# Reading an antibody interface with a bacterial KOW domain-containing protein

The starting design was an antibody Fv set against a bacterial KOW domain-containing protein, whose sequence here may represent a single domain.

Target sequence: MYLIHAAPKKIKLILNILKKVEELKVYETKLPDYLFVNVDPSRFLPEEFVTAARIEYFKGSYTTFLKDAGRISELIKKEIYPPGTPVRIVGGRYEGFSGIVKGMSGEKYNVEVSVWGAILRAECPPSEVKKTEARF

Starting design: VH: EVQLQQSGPELVKPGASVKMSCKASGYPQTSNIFHWVKQKPGQGLEWIGYINLKNGKTKYNEKFKGKATLTSDKSSSTAYMELSSLASEDSAVYYCARDWFTGGRWYWGQGTLVTVSA VL: NIMMTQSPSSLAVSAGEKVTMSCKSSQSVYNDDEELNYLAWYQQKPGQSPKLLIYWASIRKSGVPDRFTGSGSGTDFTLTISSVQAEDLAVYYCHQSYRGNTFGGGTKLEIK

This is the structural model for those sequences.
Amino acid sequence: MYLIHAAPKKIKLILNILKKVEELKVYETKLPDYLFVNVDPSRFLPEEFVTAARIEYFKGSYTTFLKDAGRISELIKKEIYPPGTPVRIVGGRYEGFSGIVKGMSGEKYNVEVSVWGAILRAECPPSEVKKTEARF
Amino acid sequence: EVQLQQSGPELVKPGASVKMSCKASGYPQTSNIFHWVKQKPGQGLEWIGYINLKNGKTKYNEKFKGKATLTSDKSSSTAYMELSSLASEDSAVYYCARDWFTGGRWYWGQGTLVTVSA
Amino acid sequence: NIMMTQSPSSLAVSAGEKVTMSCKSSQSVYNDDEELNYLAWYQQKPGQSPKLLIYWASIRKSGVPDRFTGSGSGTDFTLTISSVQAEDLAVYYCHQSYRGNTFGGGTKLEIK
């Protein structure tokens, strides 16, 4: 079983490609930044998508992976951050900026981001957010 | 990488037929759709049709029905186009292109020059 | 059939200048289910086969320089070259693959 991790917009495009490949079975999840496939997807993706994604091999079936999904999510982000947690944006549009978690909307954090002295609101997948010891 | 090797140039007389080939090799092999495109000297690109090498299905631009015939050999990953009843307006470069996925990203062969000379 | 109209038919610019060219389709090339525009841009240099620059209106093929940008949706599309270089001398074609396959008439780019 192979895991594909990428930005949600890239995952949608990758899904459109891989759904057309007869040799592949694609397993969609409720996590917008992940796809699961039964065969190495790098053979079937244009280079621009292979380089934009993290592709990892897992021993076992999709069912075995579902049991492990919580552990994988926690290893990527360590924990679910409660409202008020100071974070750094480590991916996406606001990469490198600091923020405060305000909660979750679906599978994404709502983050209040400080950008050039302005306060903005962003929806950030857990993969793009890391807890920090910053002064907030 | 995907490679498309087209057959060499053809010099033919009016009224004759010509059959050209397009052989695919390399990685990845994600689509079985092979397109053919005509380009007359100094002019634009015209889509002729496609063939699906997996099932032999074809679709033609109406303009080329009766002129072009698309066939294939799945075992050798080769697409063929035959042009019949050749005339001077059929003198062109003919490209094959492999569709990465239907509706988008094509990989092109080097072209086959056909010259119809009286 | 979907007709594709490119403009201008030709233009000449100095190296370093910004170039914008237009492609318009007679019908939408947007696939509602996939949320994608089936519009590609090709570059054809003299004596060469067409080379893909951009597909799905805005996705650059690997190896295409960042100065090439595709934009637009539905029926109106634009290719922009932010700082033209000498090697960009070519004819540029748009291509729809939503219903059948249709190429635009091309835009010839010359460098002064």
């Amino acid at each position: 079983m192979y895991l594909i991790h990428a930005a949600p917009k890239k995952i949608k495009l990758i899904l459109n490609i891989l759904k057309k490949v007869e040799e592949l079975k694609v397993y969609e999840t409720k996590l917008p930044d992940y796809l699961f496939v039964n065969v190495d997807p790098s053979r079937f993706l244009p280079e621009e998508f292979v380089t934009a994604a993290r592709i990892e091999y897992f021993k076992g079936s999709y069912t075995t992976f579902l049991k492990d999904a919580g552990r994988i999510s926690e290893l990527i982000k360590k924990e679910i951050y409660p409202p008020g947690t100071p974070v750094r944006i480590v991916g996406g549009r606001y990469e490198g900026f600091s923020g405060i978690v305000k909660g979750m909307s679906g599978e994404k954090y709502n983050v209040e981001v400080s950008v050039w002295g302005a306060i903005l609101r962003a929806e950030c997948p857990p993969s793009e957010v890391k807890k920090t010891e910053a002064r907030f | 990488e995907v490679q498309l090797q087209q057959s060499g140039p053809e010099l033919v007389k009016p009224g004759a037929s010509v059959k050209m080939s397009c052989k695919a090799s390399g990685y990845p092999q994600t689509s079985n759709i092979f397109h053919w495109v005509k380009q007359k000297p100094g002019q634009g690109l015209e889509w002729i049709g496609y063939i699906n090498l997996k099932n032999g299905k074809t679709k033609y631009n109406e303009k080329f029905k009766g002129k072009a015939t698309l066939t294939s050999d799945k075992s050798s990953s080769t697409a063929y186009m035959e042009l019949s009843s050749l005339a001077s307006e059929d003198s062109a470069v003919y490209y094959c292109a492999r569709d990465w996925f239907t509706g988008g990203r094509w990989y092109w062969g080097q072209g086959t020059l056909v010259t119809v000379s009286a | 059939n979907i007709m594709m109209t490119q403009s201008p038919s030709s233009l000449a610019v100095s190296a370093g200048e910004k170039v914008t060219m237009s492609c318009k389709s007679s019908q939408s090339v947007y696939n509602d289910d996939e949320e994608l525009n089936y519009l590609a841009w090709y570059q054809q240099k003299p004596g060469q086969s067409p080379k893909l620059l951009i597909y799905w209106a805005s996705i650059r093929k690997s190896g295409v320089p960042d100065r090439f940008t595709g934009s637009g949706s539905g029926t109106d599309f634009t290719l922009t070259i932010s700082s033209v270089q000498a090697e960009d001398l070519a004819v540029y074609y748009c291509h729809q693959s939503y219903r059948g396959n249709t190429f635009g008439g091309g835009t010839k780019l010359e460098i002064k």

Structures and effects on binding alike were computational judgments of a modelled interface, and none was measured. Residues are numbered sequentially along each chain, without an antibody numbering scheme.

The antibody sat across two largely helical stretches of the target, K12 to E23 and R43 to F49. Along the first, light E35, light E34 and heavy K54 formed salt bridges with target K12, K20 and E22, respectively, while light L36, W56 and I59 and heavy F101 supplied packing. Along the second, heavy Y27 and P28 lay against target R43, heavy W100 ran beside target F44 to P46, and heavy R105 joined light Y55 and S62 around target E48. Each trial was made from the current lead, which at first was this design.

## CDR-L1 and the heavy-chain loops

Trial 1 made the replacements light E35F/Y38R in CDR-L1. E35 had formed a salt bridge with target K12, and Y38 a hydrogen bond with target K20. With this pair, predicted binding suffered badly, and the starting design remained the current lead. The variant could not be placed reliably on the target. Removing an acid beside one lysine and adding a positive charge beside another probably made a poor match, although neither replacement was tested alone.

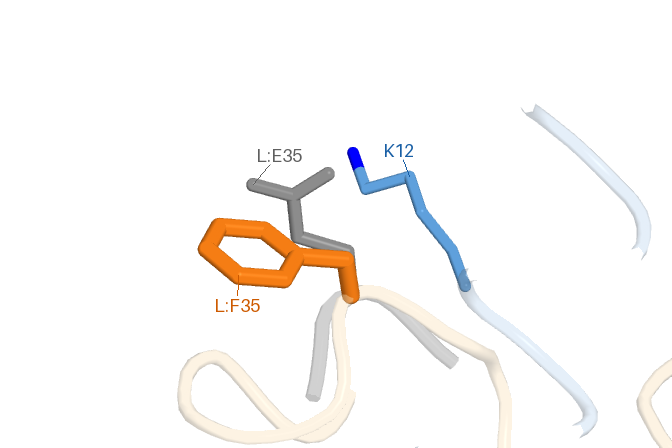
Light E35F near target K12, with the old side chain in gray, the new one in orange and the target in blue. The close-ups each come from a single predicted structure, whose polar contacts are dashed; the text follows the consensus of the predictions, so the two can differ.

Trial 2 combined heavy Y27F, where the CDR-H1 tyrosine had rested on target R43, with light E35Q, again at the salt bridge to target K12. As a result, predicted affinity held about level, and the pair was not kept. Light Q35 lay against K12 and hydrogen-bonded to it, whereas heavy F27 had no lasting contact. Packing shifted elsewhere, and light Y38 lost its bond to target K20. A neutral polar partner for K12 thus seemed acceptable, at least in this combination.

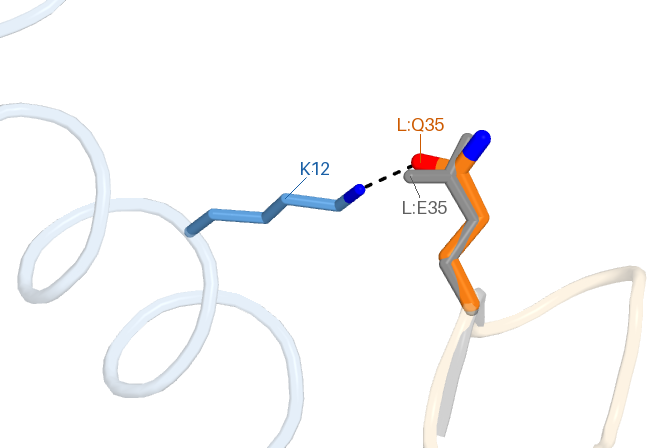
Light E35Q beside target K12.

Trial 3 paired heavy F101Y in CDR-H3 with light K61R in CDR-L2. F101 had packed against target K20 and V21, while K61 had only grazed target E48. The pair amounted to a predicted upgrade to binding and became the current lead. Heavy Y101 kept the packing and added a backbone hydrogen bond with K20, while light R61 stayed marginal. Heavy W100 also gained packing on target F44, and light W56 on target F49. The contacts made the tyrosine the likelier contributor, but the trial did not separate the two.

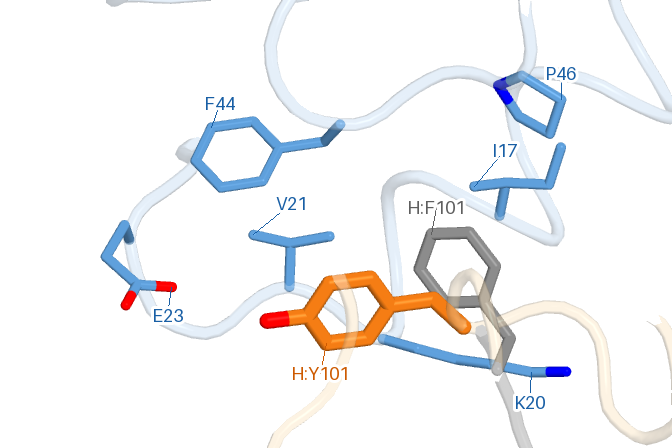
Heavy F101Y among target I17, K20, V21, E23, F44 and P46.

Trial 4 made heavy P28L in CDR-H1, where the proline had leaned on target R43. As for computed binding, it was essentially unaffected, and the proline stayed. Leucine touched the same arginine, and neighboring heavy Q29 gained a backbone-to-backbone hydrogen bond with it, along with packing on target F44. These additions brought no clear benefit, which suggested that this edge of the interface had some latitude.

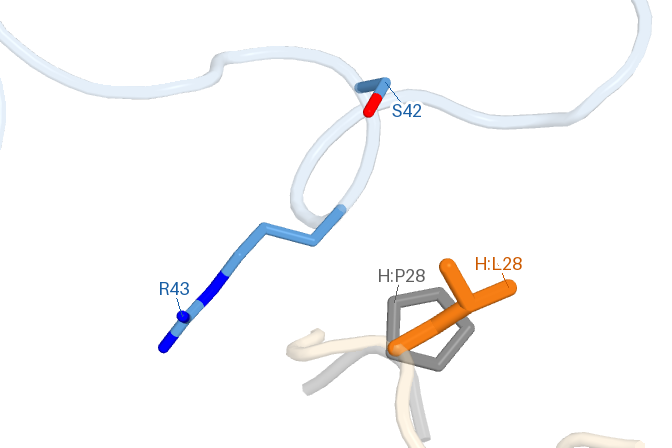
Heavy P28L beside target S42 and R43.

## The target stretch from F44 to F49

Trial 5 removed a hydroxyl group through light Y55F. This framework tyrosine had hydrogen-bonded to target E48 and packed against E48 and F49. As a result of the replacement, predicted affinity fell sharply, and the current lead stood. No dependable bound arrangement emerged. Because phenylalanine retains the ring, the likely cause was the loss of the hydroxyl and its bond to E48.

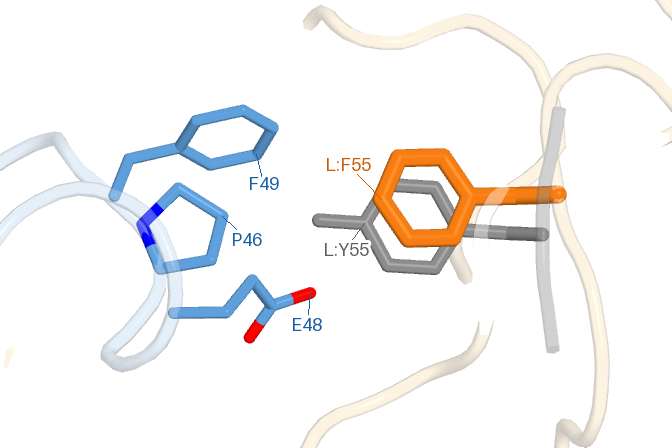
Light Y55F with target P46, E48 and F49.

Trial 6 combined heavy W100S with light S62G. W100 had covered target F44, L45 and P46, while S62 in CDR-L2 had touched target E47 and E48, with a backbone hydrogen bond to the latter. The pair counted as neutral for predicted binding and was not carried forward. Heavy S100 made no steady contact, but light G62 preserved the backbone bond. Elsewhere, light I59 reached target F49, heavy E1 came near the like-charged target E47, and heavy P28 and light L36 lost their packing. Despite its broad footprint, the tryptophan appeared dispensable in this setting.

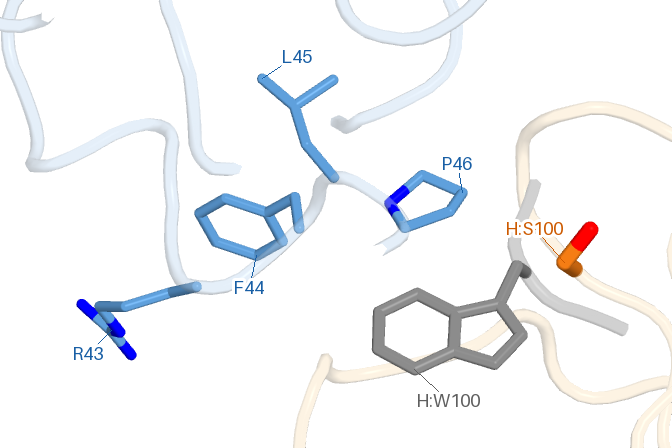
Heavy W100S alongside target R43, F44, L45 and P46.

## The light chain opposite target N16 and E48

Trial 7 made light L36M in CDR-L1, where leucine had rested against target N16. With methionine there, modelled binding suffered greatly, and the replacement was dropped. The variant had no trustworthy placement from which to read contacts. Methionine is close to leucine in size but unbranched and more flexible, so it may have supported the loop less well.

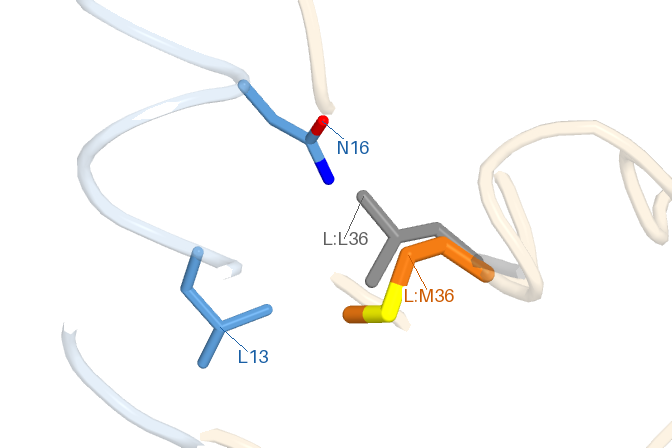
Light L36M near target L13 and N16.

Trial 8 shortened the same leucine, the neighbor of target N16, to a methyl group with light L36A. Predicted affinity decreased steeply as a result, leaving the current lead unchanged. Again the antibody found no convincing position on the target. Together with the methionine result, this suggested that the site needed some bulk in a branched shape.

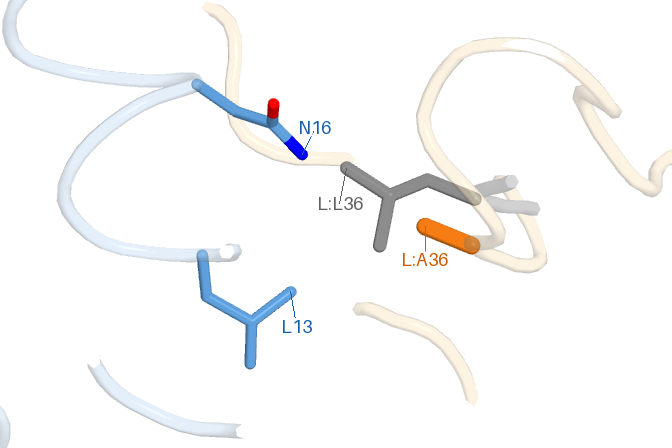
Light L36A near target L13 and N16.

Trial 9 exchanged two tyrosines through heavy Y101M and light Y55I. Y101 had packed against target K20 and V21, with a backbone hydrogen bond to K20, and Y55 had bonded to target E48 while lying against it and F49. This was a large predicted downgrade to binding, and neither replacement was kept. The complex was too uncertain to interpret. Given trial 5, losing light Y55 could have sufficed, so little could be concluded about heavy M101.

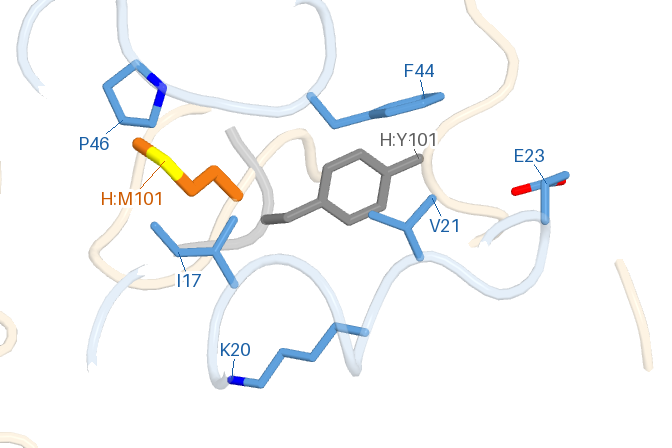
Heavy Y101M among target I17, K20, V21, E23, F44 and P46.

Trial 10 made light L36V, putting a shorter side chain in place of the leucine against target N16. In this case predicted binding improved, and the variant became the current lead. Valine itself only brushed target L13 and N16, but the contacts around it changed. Light D33 and E34 picked up backbone hydrogen bonds with target K12 and N16, respectively, and light E35 traded its salt bridge with K12 for packing. Heavy W100 lost its packing on target F44.

A compact, branched side chain may have let the CDR-L1 backbone settle against the helix. That reading would also fit leucine being workable while flexible methionine and tiny alanine fared poorly.

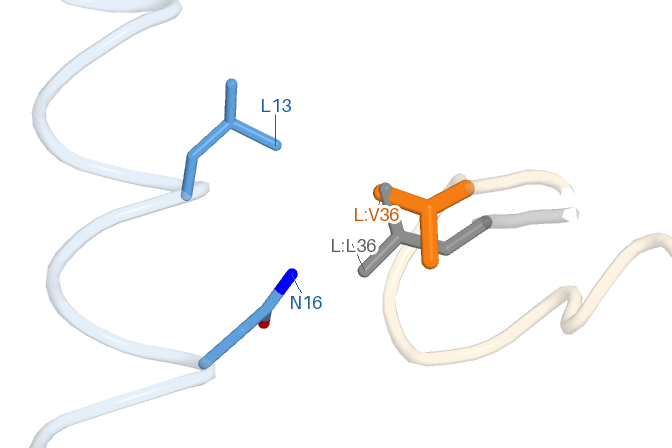
Light L36V near target L13 and N16.

Trial 11 joined heavy P28G to light E34P. In the current lead, P28 had no steady target contact, whereas E34 had a salt bridge to target K20, plus packing and a backbone hydrogen bond with target N16. As a result of the pair, computed affinity dropped greatly, and the variant was set aside. Light P34 retained only the packing, and heavy G28 scarcely reached target R43. Light D33 and E35 lost their contacts with target K12, and heavy Y27 lost a hydrogen bond to R43, although heavy W100 regained target F44.

Proline lacks both the charge and the backbone NH of glutamate, so it plausibly disrupted CDR-L1. A cost from the glycine could not be excluded.

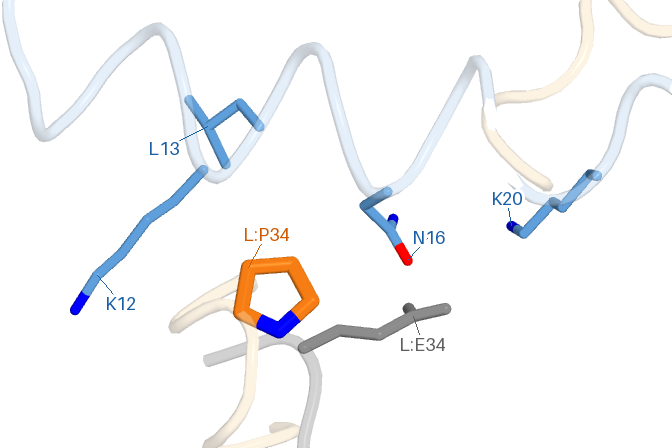
Light E34P with target K12, L13, N16 and K20.

Trial 12 tested light Y55I alone, replacing the tyrosine that had bonded to target E48 and packed against E48 and F49. It proved a severe downgrade to predicted binding, and the tyrosine stayed. No reliable complex was obtained. Since neither phenylalanine nor isoleucine could stand in, hydrophobic bulk without the hydrogen-bonding hydroxyl seemed insufficient here.

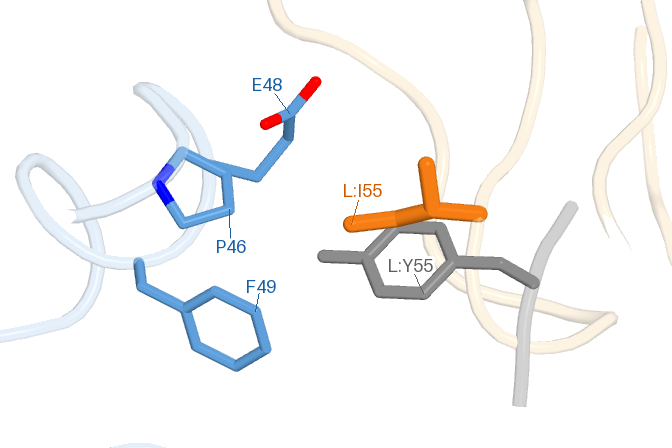
Light Y55I with target P46, E48 and F49.

## CDR-H3 opposite target P46

Trial 13 made heavy Q29L/W100E. Q29 in CDR-H1 had lightly touched target R43 and F44, and W100 had lain against target L45 and P46. With these replacements, predicted binding suffered, and the current lead was retained. Neither new side chain held a contact, though heavy T30 gained packing on F44. Serine had been tolerated at heavy position 100 in trial 6, so losing the ring was an incomplete explanation. An acid near a nonpolar patch and target E47 and E48 may have been unfavorable, or Q29L may have contributed.

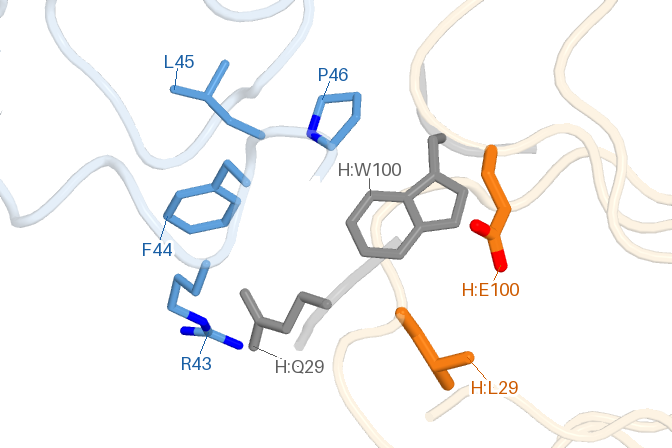
Heavy Q29L/W100E alongside target R43, F44, L45 and P46.

Trial 14 combined heavy R105F with light Y98L. R105 had packed against target P46 and formed a salt bridge with target E48, while Y98 in CDR-L3 had no steady contact. The pair was an upgrade to predicted binding and became the current lead. Neither new residue engaged the target consistently. Instead, heavy W100 gained packing on target F44 and a hydrogen bond to its backbone, and heavy W106 settled against P46. The benefit was probably indirect, through a better-seated CDR-H3, and could not be assigned to either replacement alone.

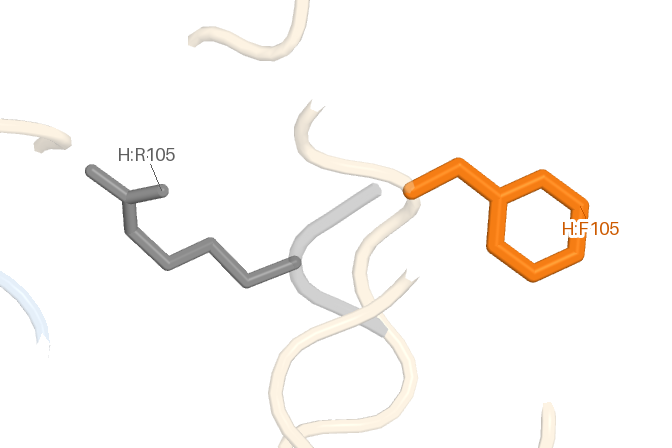
Heavy R105F, with no target residue near enough to be drawn.

## The whole interface

The best design came from trial 14 and carried heavy F101Y/R105F and light L36V/K61R/Y98L. Its predicted binding was far better than that of the starting design, although its interface was modelled with only moderate confidence.

Final design: VH: EVQLQQSGPELVKPGASVKMSCKASGYPQTSNIFHWVKQKPGQGLEWIGYINLKNGKTKYNEKFKGKATLTSDKSSSTAYMELSSLASEDSAVYYCARDWYTGGFWYWGQGTLVTVSA VL: NIMMTQSPSSLAVSAGEKVTMSCKSSQSVYNDDEEVNYLAWYQQKPGQSPKLLIYWASIRRSGVPDRFTGSGSGTDFTLTISSVQAEDLAVYYCHQSLRGNTFGGGTKLEIK

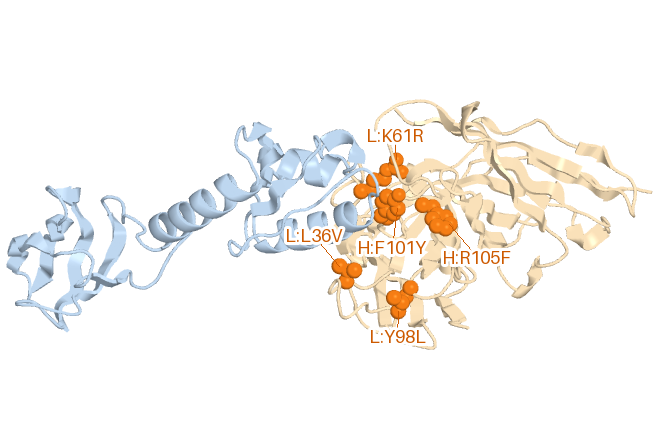
The final complex, with the target in pale blue, the antibody in pale orange and the side chains that differ from the start as orange spheres.

Against this target, the predictions most clearly favored tyrosine at light 55, offering a hydroxyl to target E48 and a ring to F49, and a compact, branched residue at light 36, with valine the best of those tried. Evidence from paired replacements also favored surrounding target K20 with an acid at light 34 and tyrosines at light 38 and heavy 101, and facing target K12 with glutamate or glutamine at light 35. In the final model, light W56 covered target L13 and I17, and heavy W100 and W106 covered the patch from target F44 to P46. Heavy W100 and the salt bridge from heavy R105 did not appear essential.

The predictions argued against removing the hydroxyl at light 55 and against methionine or alanine at light 36. With less certainty about the individual culprits, they also disfavored proline at light 34, phenylalanine and arginine at light 35 and 38 opposite the target's lysines, and an acid at heavy 100.